A protein surface that combines exposed β-strand edges, many carboxylates and scattered aromatic rings poses a mixed chemical problem. A binder must satisfy backbone hydrogen-bonding groups and cover nonpolar patches while accommodating acidic side chains that would otherwise be solvated. The site considered here, on a DUF600 family protein from Gammaproteobacteria, presented this problem to a 75-residue minibinder. All structures and binding outcomes described were computed, and none was measured in an assay.

The target sequence was: MENSVENLYLTIAQSIVNSIDDDWSISIIRAELTEGSIEFQSEYIPTLSPEQPKYFDVPFEIFEAFEELHAVTSGTDNNWNRATFSLEPSGSFNIDFEWDQALADEIESLNNE

The starting binder sequence was: RRYRNRPPGSPRGWDGRADVRRPVTITIIEDERGALSLPFSYESNSDDPEADAAFEAFHREVAARLLAKLEALRQ

The two are predicted to dock like this:
Amino acid sequence: MENSVENLYLTIAQSIVNSIDDDWSISIIRAELTEGSIEFQSEYIPTLSPEQPKYFDVPFEIFEAFEELHAVTSGTDNNWNRATFSLEPSGSFNIDFEWDQALADEIESLNNE
Amino acid sequence: RRYRNRPPGSPRGWDGRADVRRPVTITIIEDERGALSLPFSYESNSDDPEADAAFEAFHREVAARLLAKLEALRQ
């Protein structure tokens, strides 16, 4: 059960909802994985001021969910080092898994120093 | 375990640099009778169709399990 991806998506979605104290039309979490860490950029689009995206902090629970998600979804042929999770208030979501080779090369270069 | 939240307004370091993208979309639809459905879509620019098909099949099963879980939670 701890490797259940559907539970990870629910955890991410619920935690986003709990983290935003505002009315919003879409929320976005961008994750960039480096060796042993994740950098997040997260924002939402307020319903009343859609031209002014607002920042929110990603809580530790979402970080843990992304770590587990990477562990269970990545493999030799489908690895990813970036993901963008987008959520609508209805619960509909998109997750875009990305592989950025330049990022991977940069990390490998640092490890060979 | 380390993570960091990037400040708002920072230059986007991720624009246009992904070599492979595997977007998974799960839409939640409730009809007028309250029945849920979770249409699933998947588009990829991968040049590895076997790996791509496996990733799609995996997430199609995730969508099915998510629907079952949401239905169970409503009872």
């Amino acid at each position: 059960m701890e490797n259940s991806v559907e539970n990870l998506y629910l955890t991410i979605a619920q935690s986003i909802v709990n983290s935003i104290d505002d009315d919003w039309s879409i929320s976005i979490i961008r994750a960039e994985l480096t060796e042993g860490s994740i950098e997040f950029q997260s924002e939402y689009i307020p319903t009343l001021s859609p031209e002014q995206p607002k920042y929110f902090d990603v809580p530790f629970e979402i970080f843990e969910a992304f770590e587990e998600l990477h562990a269970v979804t990545s493999g030799t042929d489908n690895n990813w080092n970036r993901a963008t999770f987008s959520l609508e208030p209805s619960g509909s979501f998109n997750i875009d898994f990305e592989w950025d080779q330049a990022l991977a090369d940069e990390i490998e270069s640092l490890n060979n120093e | 375990r380390r993570y960091r939240n990037r400040p708002p307004g920072s230059p986007r370091g991720w624009d246009g640099r992904a070599d492979v993208r595997r977007p998974v979309t799960i839409t939640i639809i409730e009809d007028e009778r309250g029945a849920l459905s979770l249409p699933f879509s998947y588009e990829s620019n991968s040049d590895d169709p076997e790996a791509d098909a496996a990733f799609e099949a995996f997430h199609r099963e995730v969508a099915a399990r998510l629907l079952a879980k949401l239905e169970a939670l409503r009872q």

In the starting model, the binder's N-terminal segment paired with the target strand spanning Ile38 to Phe40, and its second strand ran along target Phe93 to Trp99. Its helix lay across target Val5, Glu6, Tyr9 and Phe97. Each mutant was made from the best design so far and compared with it.

Introducing Tyr3→Trp left the predicted affinity about the same. In the binder's first strand, tyrosine sat against target Phe40, Phe60 and Phe63 and hydrogen-bonded to the target backbone at Val58 and Phe60. Tryptophan kept the aromatic contacts without those hydrogen bonds, its larger ring perhaps offsetting their loss. The starting design was retained.

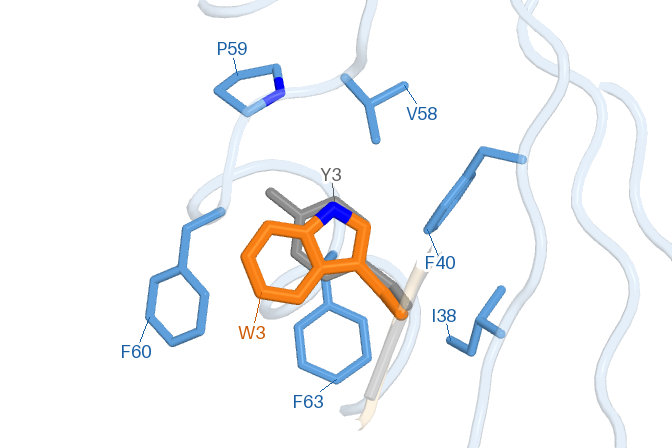
Tyr3→Trp is shown near target Phe40, Phe60 and Phe63, with the old side chain gray, the new one orange and target residues blue. Throughout, dashed lines are the polar contacts of just the one model drawn; only those that persist from model to model count as bonds in the text.

A mutant carrying Arg1→Val and Arg12→Lys was predicted to bind about as strongly as the starting design. At the binder's N-terminus, valine still touched target Phe63 and Glu67 but could not form arginine's salt bridge to the glutamate, which suggested that this ion pair contributed little. Binder loop position 12 made no persistent contact with either side chain. Neither mutation was kept.

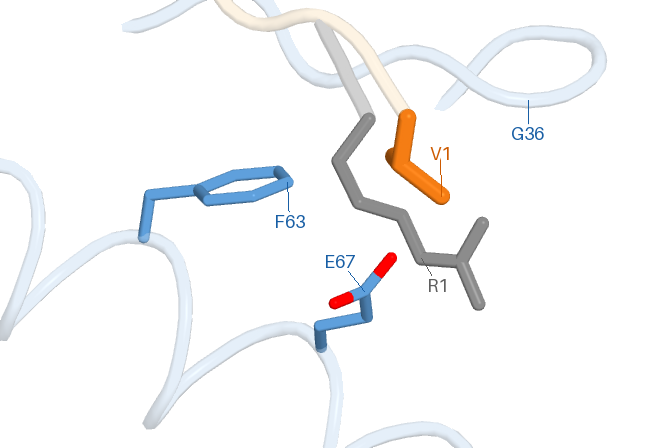
Arg1→Val is shown beside target Gly36, Phe63 and Glu67.

With Arg1→Asn and Asp19→Asn, the binder appeared in the predictions to bind more tightly. Its new Asn1 touched only target Phe63. In the loop before the binder's second strand, Asp19 had placed a negative charge near target Asp100. Asparagine gave up hydrogen bonds to the backbone of target Trp99 and Gln101, but formed one to Glu98 and rested against Glu98, Trp99 and Asp100. Relief of charge repulsion was a plausible explanation, although neither mutation was tested alone. Both were carried forward in the new best design so far.

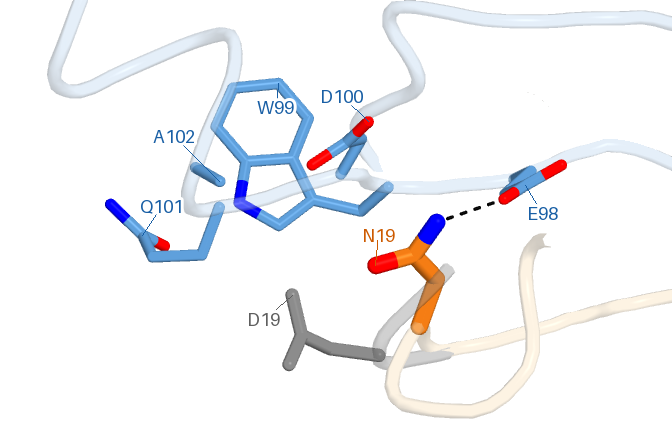
Asp19→Asn is shown with target Glu98, Trp99, Asp100 and Gln101.

Ile28→His together with Ala51→Lys gave a large predicted impairment. In the binder's second strand, Ile28 had contacted target Gly91 and made a backbone hydrogen bond to target Ser92, while Ala51 in the binder's helix only grazed target Asp77. The mutant could not be placed reliably on the target, so its contacts offered no explanation and neither mutation could be singled out. Both were discarded.

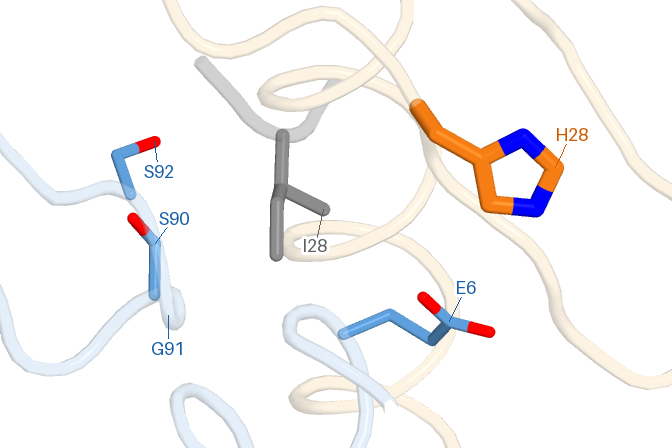
Ile28→His is shown near target Ser90, Gly91 and Ser92, with the mutant superimposed on the earlier design's pose.

Introducing Arg4→Ile and Trp14→Arg roughly preserved the computed affinity. Isoleucine maintained the first strand's backbone pairing with target Ile38 and Phe40 and its contact with Glu39. The binder's loop tryptophan had covered target Arg30, Ala31, Glu32 and Arg82, whereas arginine found no lasting partner, although binder Arg12 now reached target Glu32. The tryptophan's contacts were apparently dispensable or compensated. The pair was not adopted.

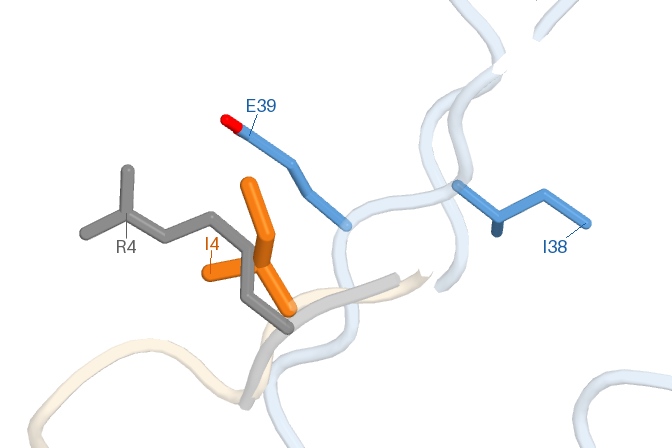
Arg4→Ile is shown alongside target Ile38 and Glu39.

When Tyr3→Trp was evaluated with Leu66→Val, the mutant was predicted to bind far more weakly than the best design so far. Tryptophan again met the three target phenylalanines without hydrogen-bonding to the backbone. In the binder's helix, Leu66 had reached target Glu6, Leu10 and Phe93, but the shorter valine reached only Glu6. Binder Arg21 also lost packing against target Asp96. Because Tyr3→Trp alone had been neutral in the starting design, lost hydrophobic contact at position 66 was the likelier cause. The mutant was set aside.

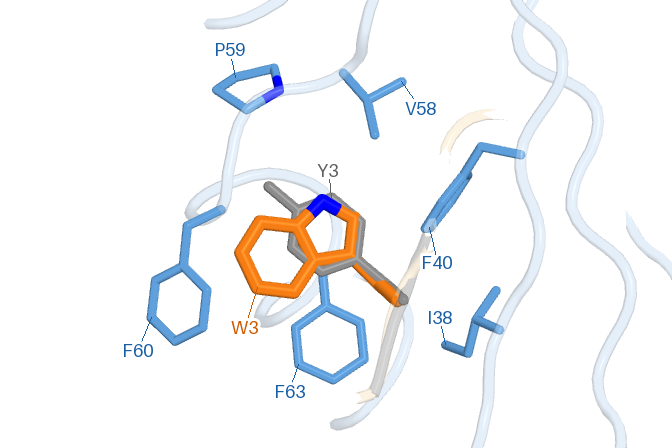
Tyr3→Trp is shown among target Phe40, Val58, Pro59, Phe60 and Phe63.

With Pro23→Ser, the modelled binder appeared to hold the target more tightly. Proline, in the second strand, had simply lain against target Asp96, whereas serine hydrogen-bonded to both Asn94 and Asp96. Serine supplies a hydroxyl and a backbone NH that proline lacks, and it probably suited both these polar neighbours and the strand geometry better. Binder Arg2 also gained contact with target Phe63. Ser23 joined Asn1 and Asn19 in the best design so far.

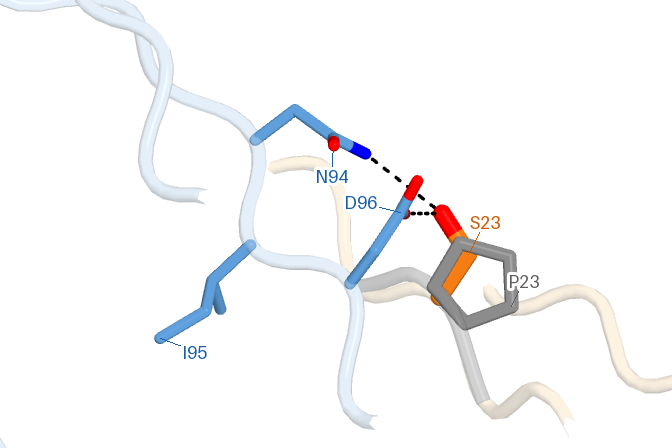
Pro23→Ser is shown opposite target Asn94, Ile95 and Asp96.

For Arg21→Phe, the prediction was a probable impairment. This second-strand arginine had lain against target Asp96 and Glu98, forming a salt bridge with the former. Phenylalanine only brushed target Phe97 and Glu98, and an uncharged ring was presumably a poor partner for this acidic stretch. Nearby, binder Asn19 exchanged its hydrogen bond to target Glu98 for bonds to the backbone of Trp99 and Gln101. Arginine was retained.

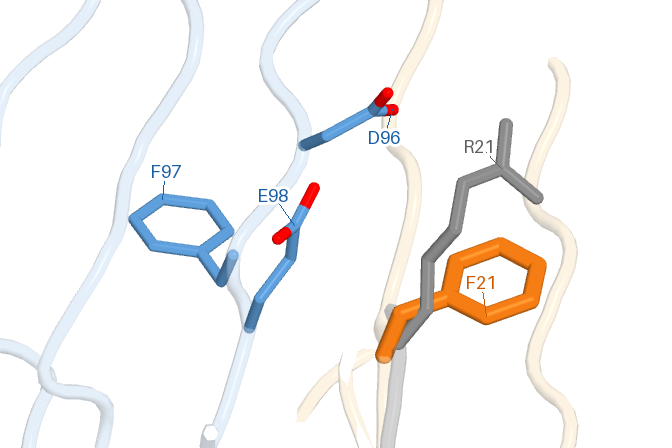
Arg21→Phe is shown with target Asp96, Phe97 and Glu98.

Introducing Arg65→Tyr lowered the predicted affinity. Both side chains extended from the binder's helix onto target Glu6, so the local contacts did not explain the difference. The distant binder Asn19 again lost its hydrogen bond to target Glu98, with no evident link to the mutation. Tyrosine was not kept.

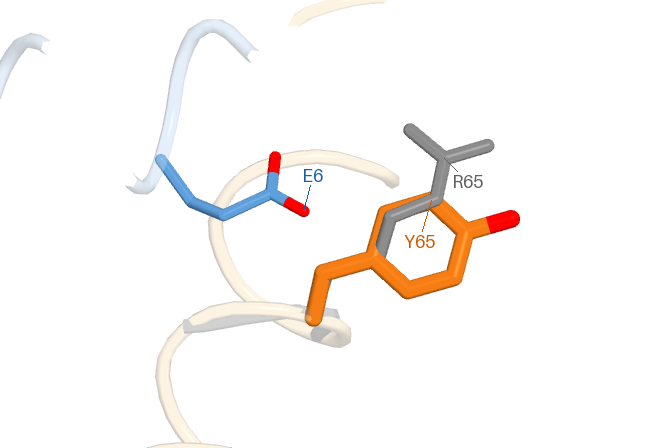
Arg65→Tyr is shown next to target Glu6.

The mutant combining Ile26→Tyr and Arg65→Lys was computed to bind more weakly than the best design so far. Tyrosine preserved the second strand's pairing and packing with target Phe93 and additionally reached target Tyr9, while lysine kept the helix's contact with target Glu6. Elsewhere, binder Arg4 lost its salt bridge to target Glu39, and binder Asn19 its bond to target Glu98. The larger ring may have disturbed the fit, but the two effects were not separated, and both mutations were dropped.

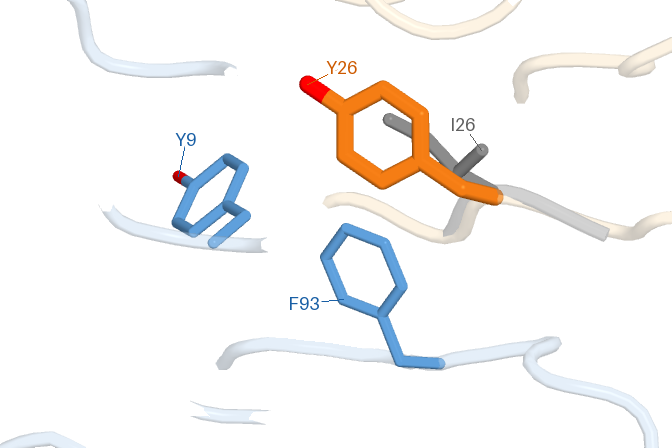
Ile26→Tyr is shown with target Tyr9 and Phe93.

With Val24→Ala, the binder was predicted to bind far less tightly. This second-strand position kept its backbone hydrogen bonds to target Asn94 and Ile95. However, binder Ser23 and Asn19 lost their respective hydrogen bonds to target Asp96 and Glu98, and binder Ala51 lost contact with target Asp77. Valine favors β-structure and fills more space than alanine, so it may have held the strand in shape for its neighbours. It stayed in place.

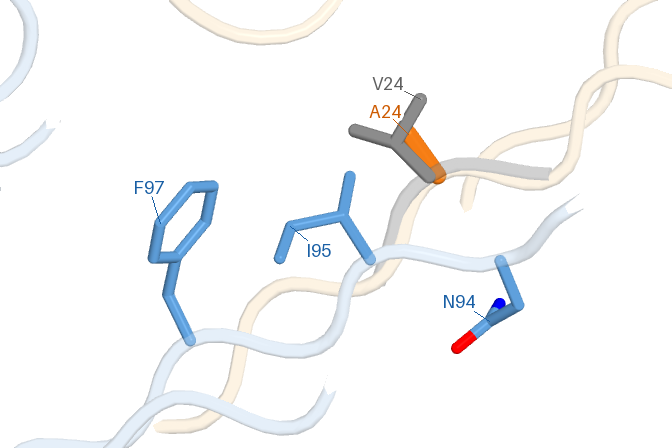
Val24→Ala is shown beside target Asn94, Ile95 and Phe97.

Arg22→Tyr was a probable impairment in the calculations. Tyrosine maintained the second strand's pairing with target Phe97 and its contact with Asn78, and added packing against Phe97. It lacked arginine's hydrogen bond to the backbone of target Asp77, however, and the bond from binder Asn19 to target Glu98 also disappeared. A long, flexible donor seemed better suited to reaching this target loop, and arginine was kept.

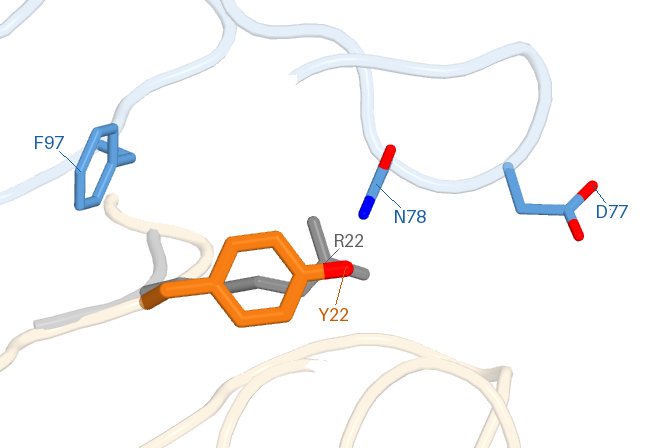
Arg22→Tyr is shown near target Asp77, Asn78 and Phe97.

Introducing Arg2→Asn and Phe55→Met reduced the modelled affinity. Near the binder's N-terminus, asparagine remained paired with target Ile38 but traded the Glu67 salt bridge and Phe63 contact for interactions with target Gly36 and Ser37. In the binder's helix, methionine touched target Phe97 but not Asn78, where phenylalanine had covered both. Binder Asn19 also rearranged. Either mutation could have been responsible, and neither was carried forward.

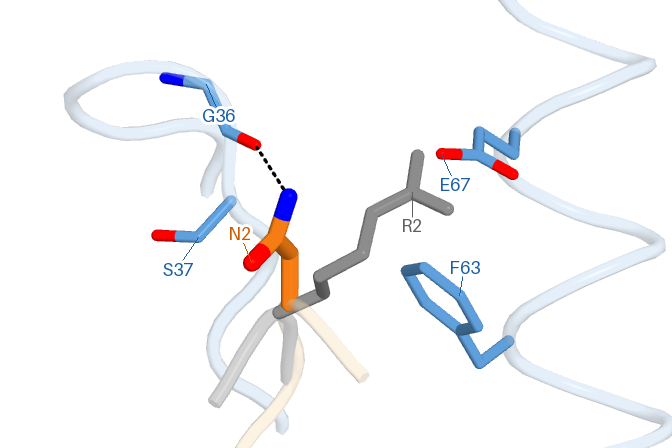
Arg2→Asn is shown with target Gly36, Ser37, Phe63 and Glu67.

Evaluated alone, Phe55→Leu gave a binder expected to bind more weakly than the best design so far. Leucine made only marginal contact with target Asn78 and Phe97, suggesting that a smaller aliphatic group could not replace the broad face of the ring. The salt bridges from binder Arg2 and Arg4 to target Glu67 and Glu39 were also lost. The mutation was rejected.

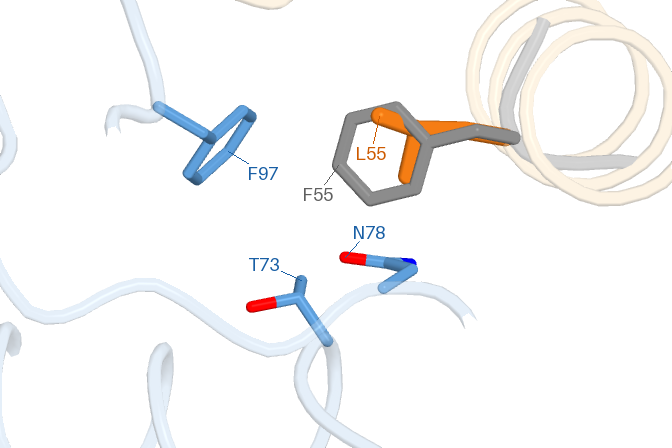
Phe55→Leu is shown facing target Thr73, Asn78 and Phe97.

With Phe55→Tyr, the binder appeared in the model to bind less tightly. Tyrosine preserved the ring's contacts with target Asn78 and Phe97, touched target Thr73 and hydrogen-bonded to its backbone. Meanwhile, binder Ala51 lost contact with target Asp77, and binder Asn19 lost its bond to target Glu98. Accommodating and desolvating the hydroxyl may have cost more than the new bond returned. Phenylalanine was retained.

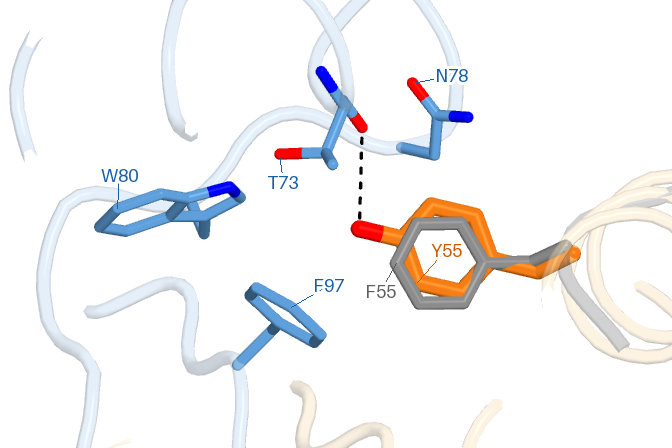
Phe55→Tyr is shown among target Thr73, Asn78, Trp80 and Phe97.

Arg65→His probably made no difference to predicted binding. Histidine lay against target Glu6 as arginine had, although binder Arg2 lost its salt bridge to target Glu67. Since histidine is aromatic and mostly neutral, neither the ring nor the lost charge alone seemed to account for the earlier result with tyrosine at this helix position. The best design so far was unchanged.

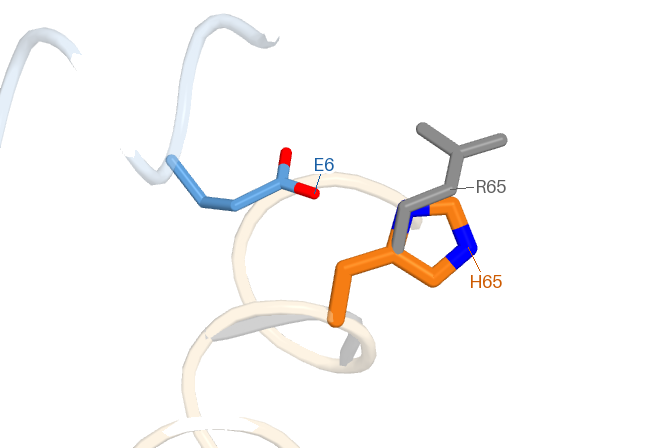
Arg65→His is shown against target Glu6.

Introducing Val24→Leu lowered the computed affinity. Leucine kept the strand's backbone hydrogen bonds and added side-chain contacts with target Ile95 and Phe97, while binder Asn19 lost its bond to target Glu98. Taken with the alanine mutant, this suggested that valine's size and β-branched shape mattered more than additional contact. Leucine was not adopted.

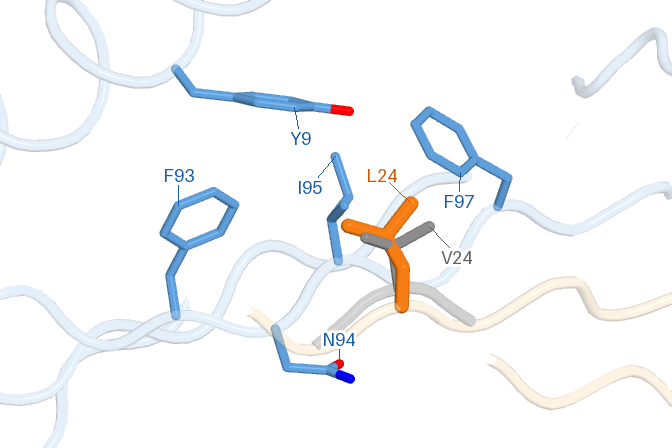
Val24→Leu is shown with target Tyr9, Phe93, Asn94, Ile95 and Phe97.

A mutant bearing Val20→Met and Val62→Ile was predicted to bind more weakly than the best design so far. At the start of the second strand, methionine kept the backbone pairing with target Trp99 and also leaned on that residue, while adjacent binder Asn19 lost interactions with target Glu98, Trp99 and Asp100. In the helix, isoleucine touched target Val5, Glu6 and Tyr9 just as valine had. Methionine may have displaced its neighbour, but crowding by isoleucine could not be excluded. Neither was kept.

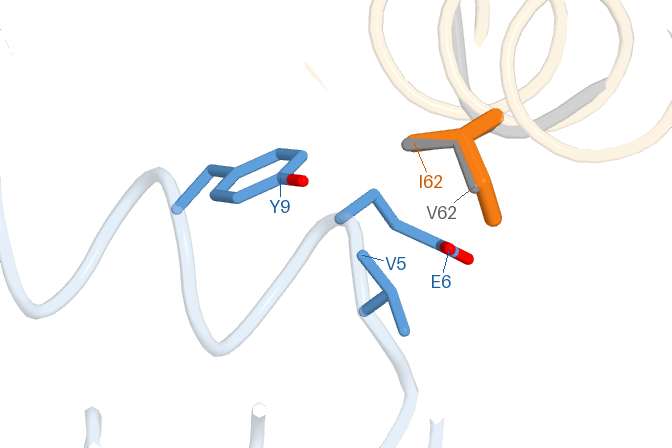
Val62→Ile is shown beside target Val5, Glu6 and Tyr9.

The best design overall carried Arg1→Asn, Asp19→Asn and Pro23→Ser. It had a confidently modelled interface and was predicted to bind far better than the starting binder.

Its sequence was: NRYRNRPPGSPRGWDGRANVRRSVTITIIEDERGALSLPFSYESNSDDPEADAAFEAFHREVAARLLAKLEALRQ

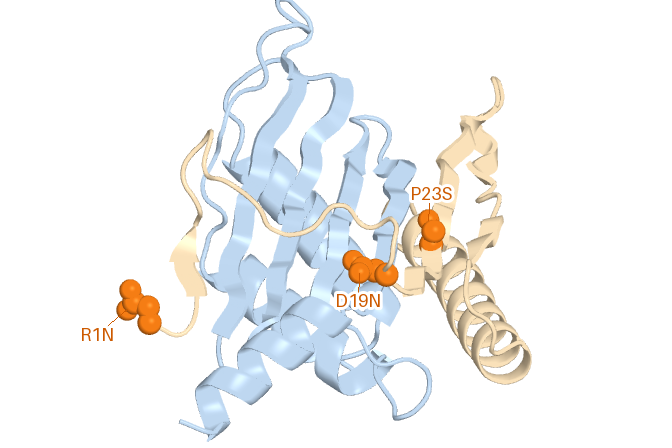
The whole final complex is shown with the target pale blue, the binder pale orange and the side chains that differ from the start as orange spheres.

Overall, the predictions favored a binder that paired with both target strand edges and offered hydrogen-bond donors or positive charge to the acidic side chains along them. On the binder, this meant Ser23 facing target Asn94 and Asp96, Arg21 beside target Asp96, and Arg22 reaching the backbone of target Asp77. Neutral Asn19 near target Glu98 and Asp100 was favored in combination with Asn1. Its hydrogen bond to Glu98 vanished in many mutants with weaker predicted binding, although that association did not establish a cause.

At the binder's nonpolar positions, the predictions favored particular shapes: β-branched Val24, an unsubstituted Phe55 ring against target Asn78 and Phe97, and probably Leu66, long enough to reach target Leu10 and Phe93. Paired mutations gave less direct support for keeping binder Ile26 and Ile28. Tyrosine or tryptophan at binder position 3 suited the target's phenylalanine cluster, positions 1, 4, 12 and 14 tolerated the changes tried, and position 65 accepted histidine but not tyrosine. The predictions argued against shortening the hydrophobic anchors, replacing the second strand's arginines with aromatic rings, or adding bulk merely because it touched more of the target.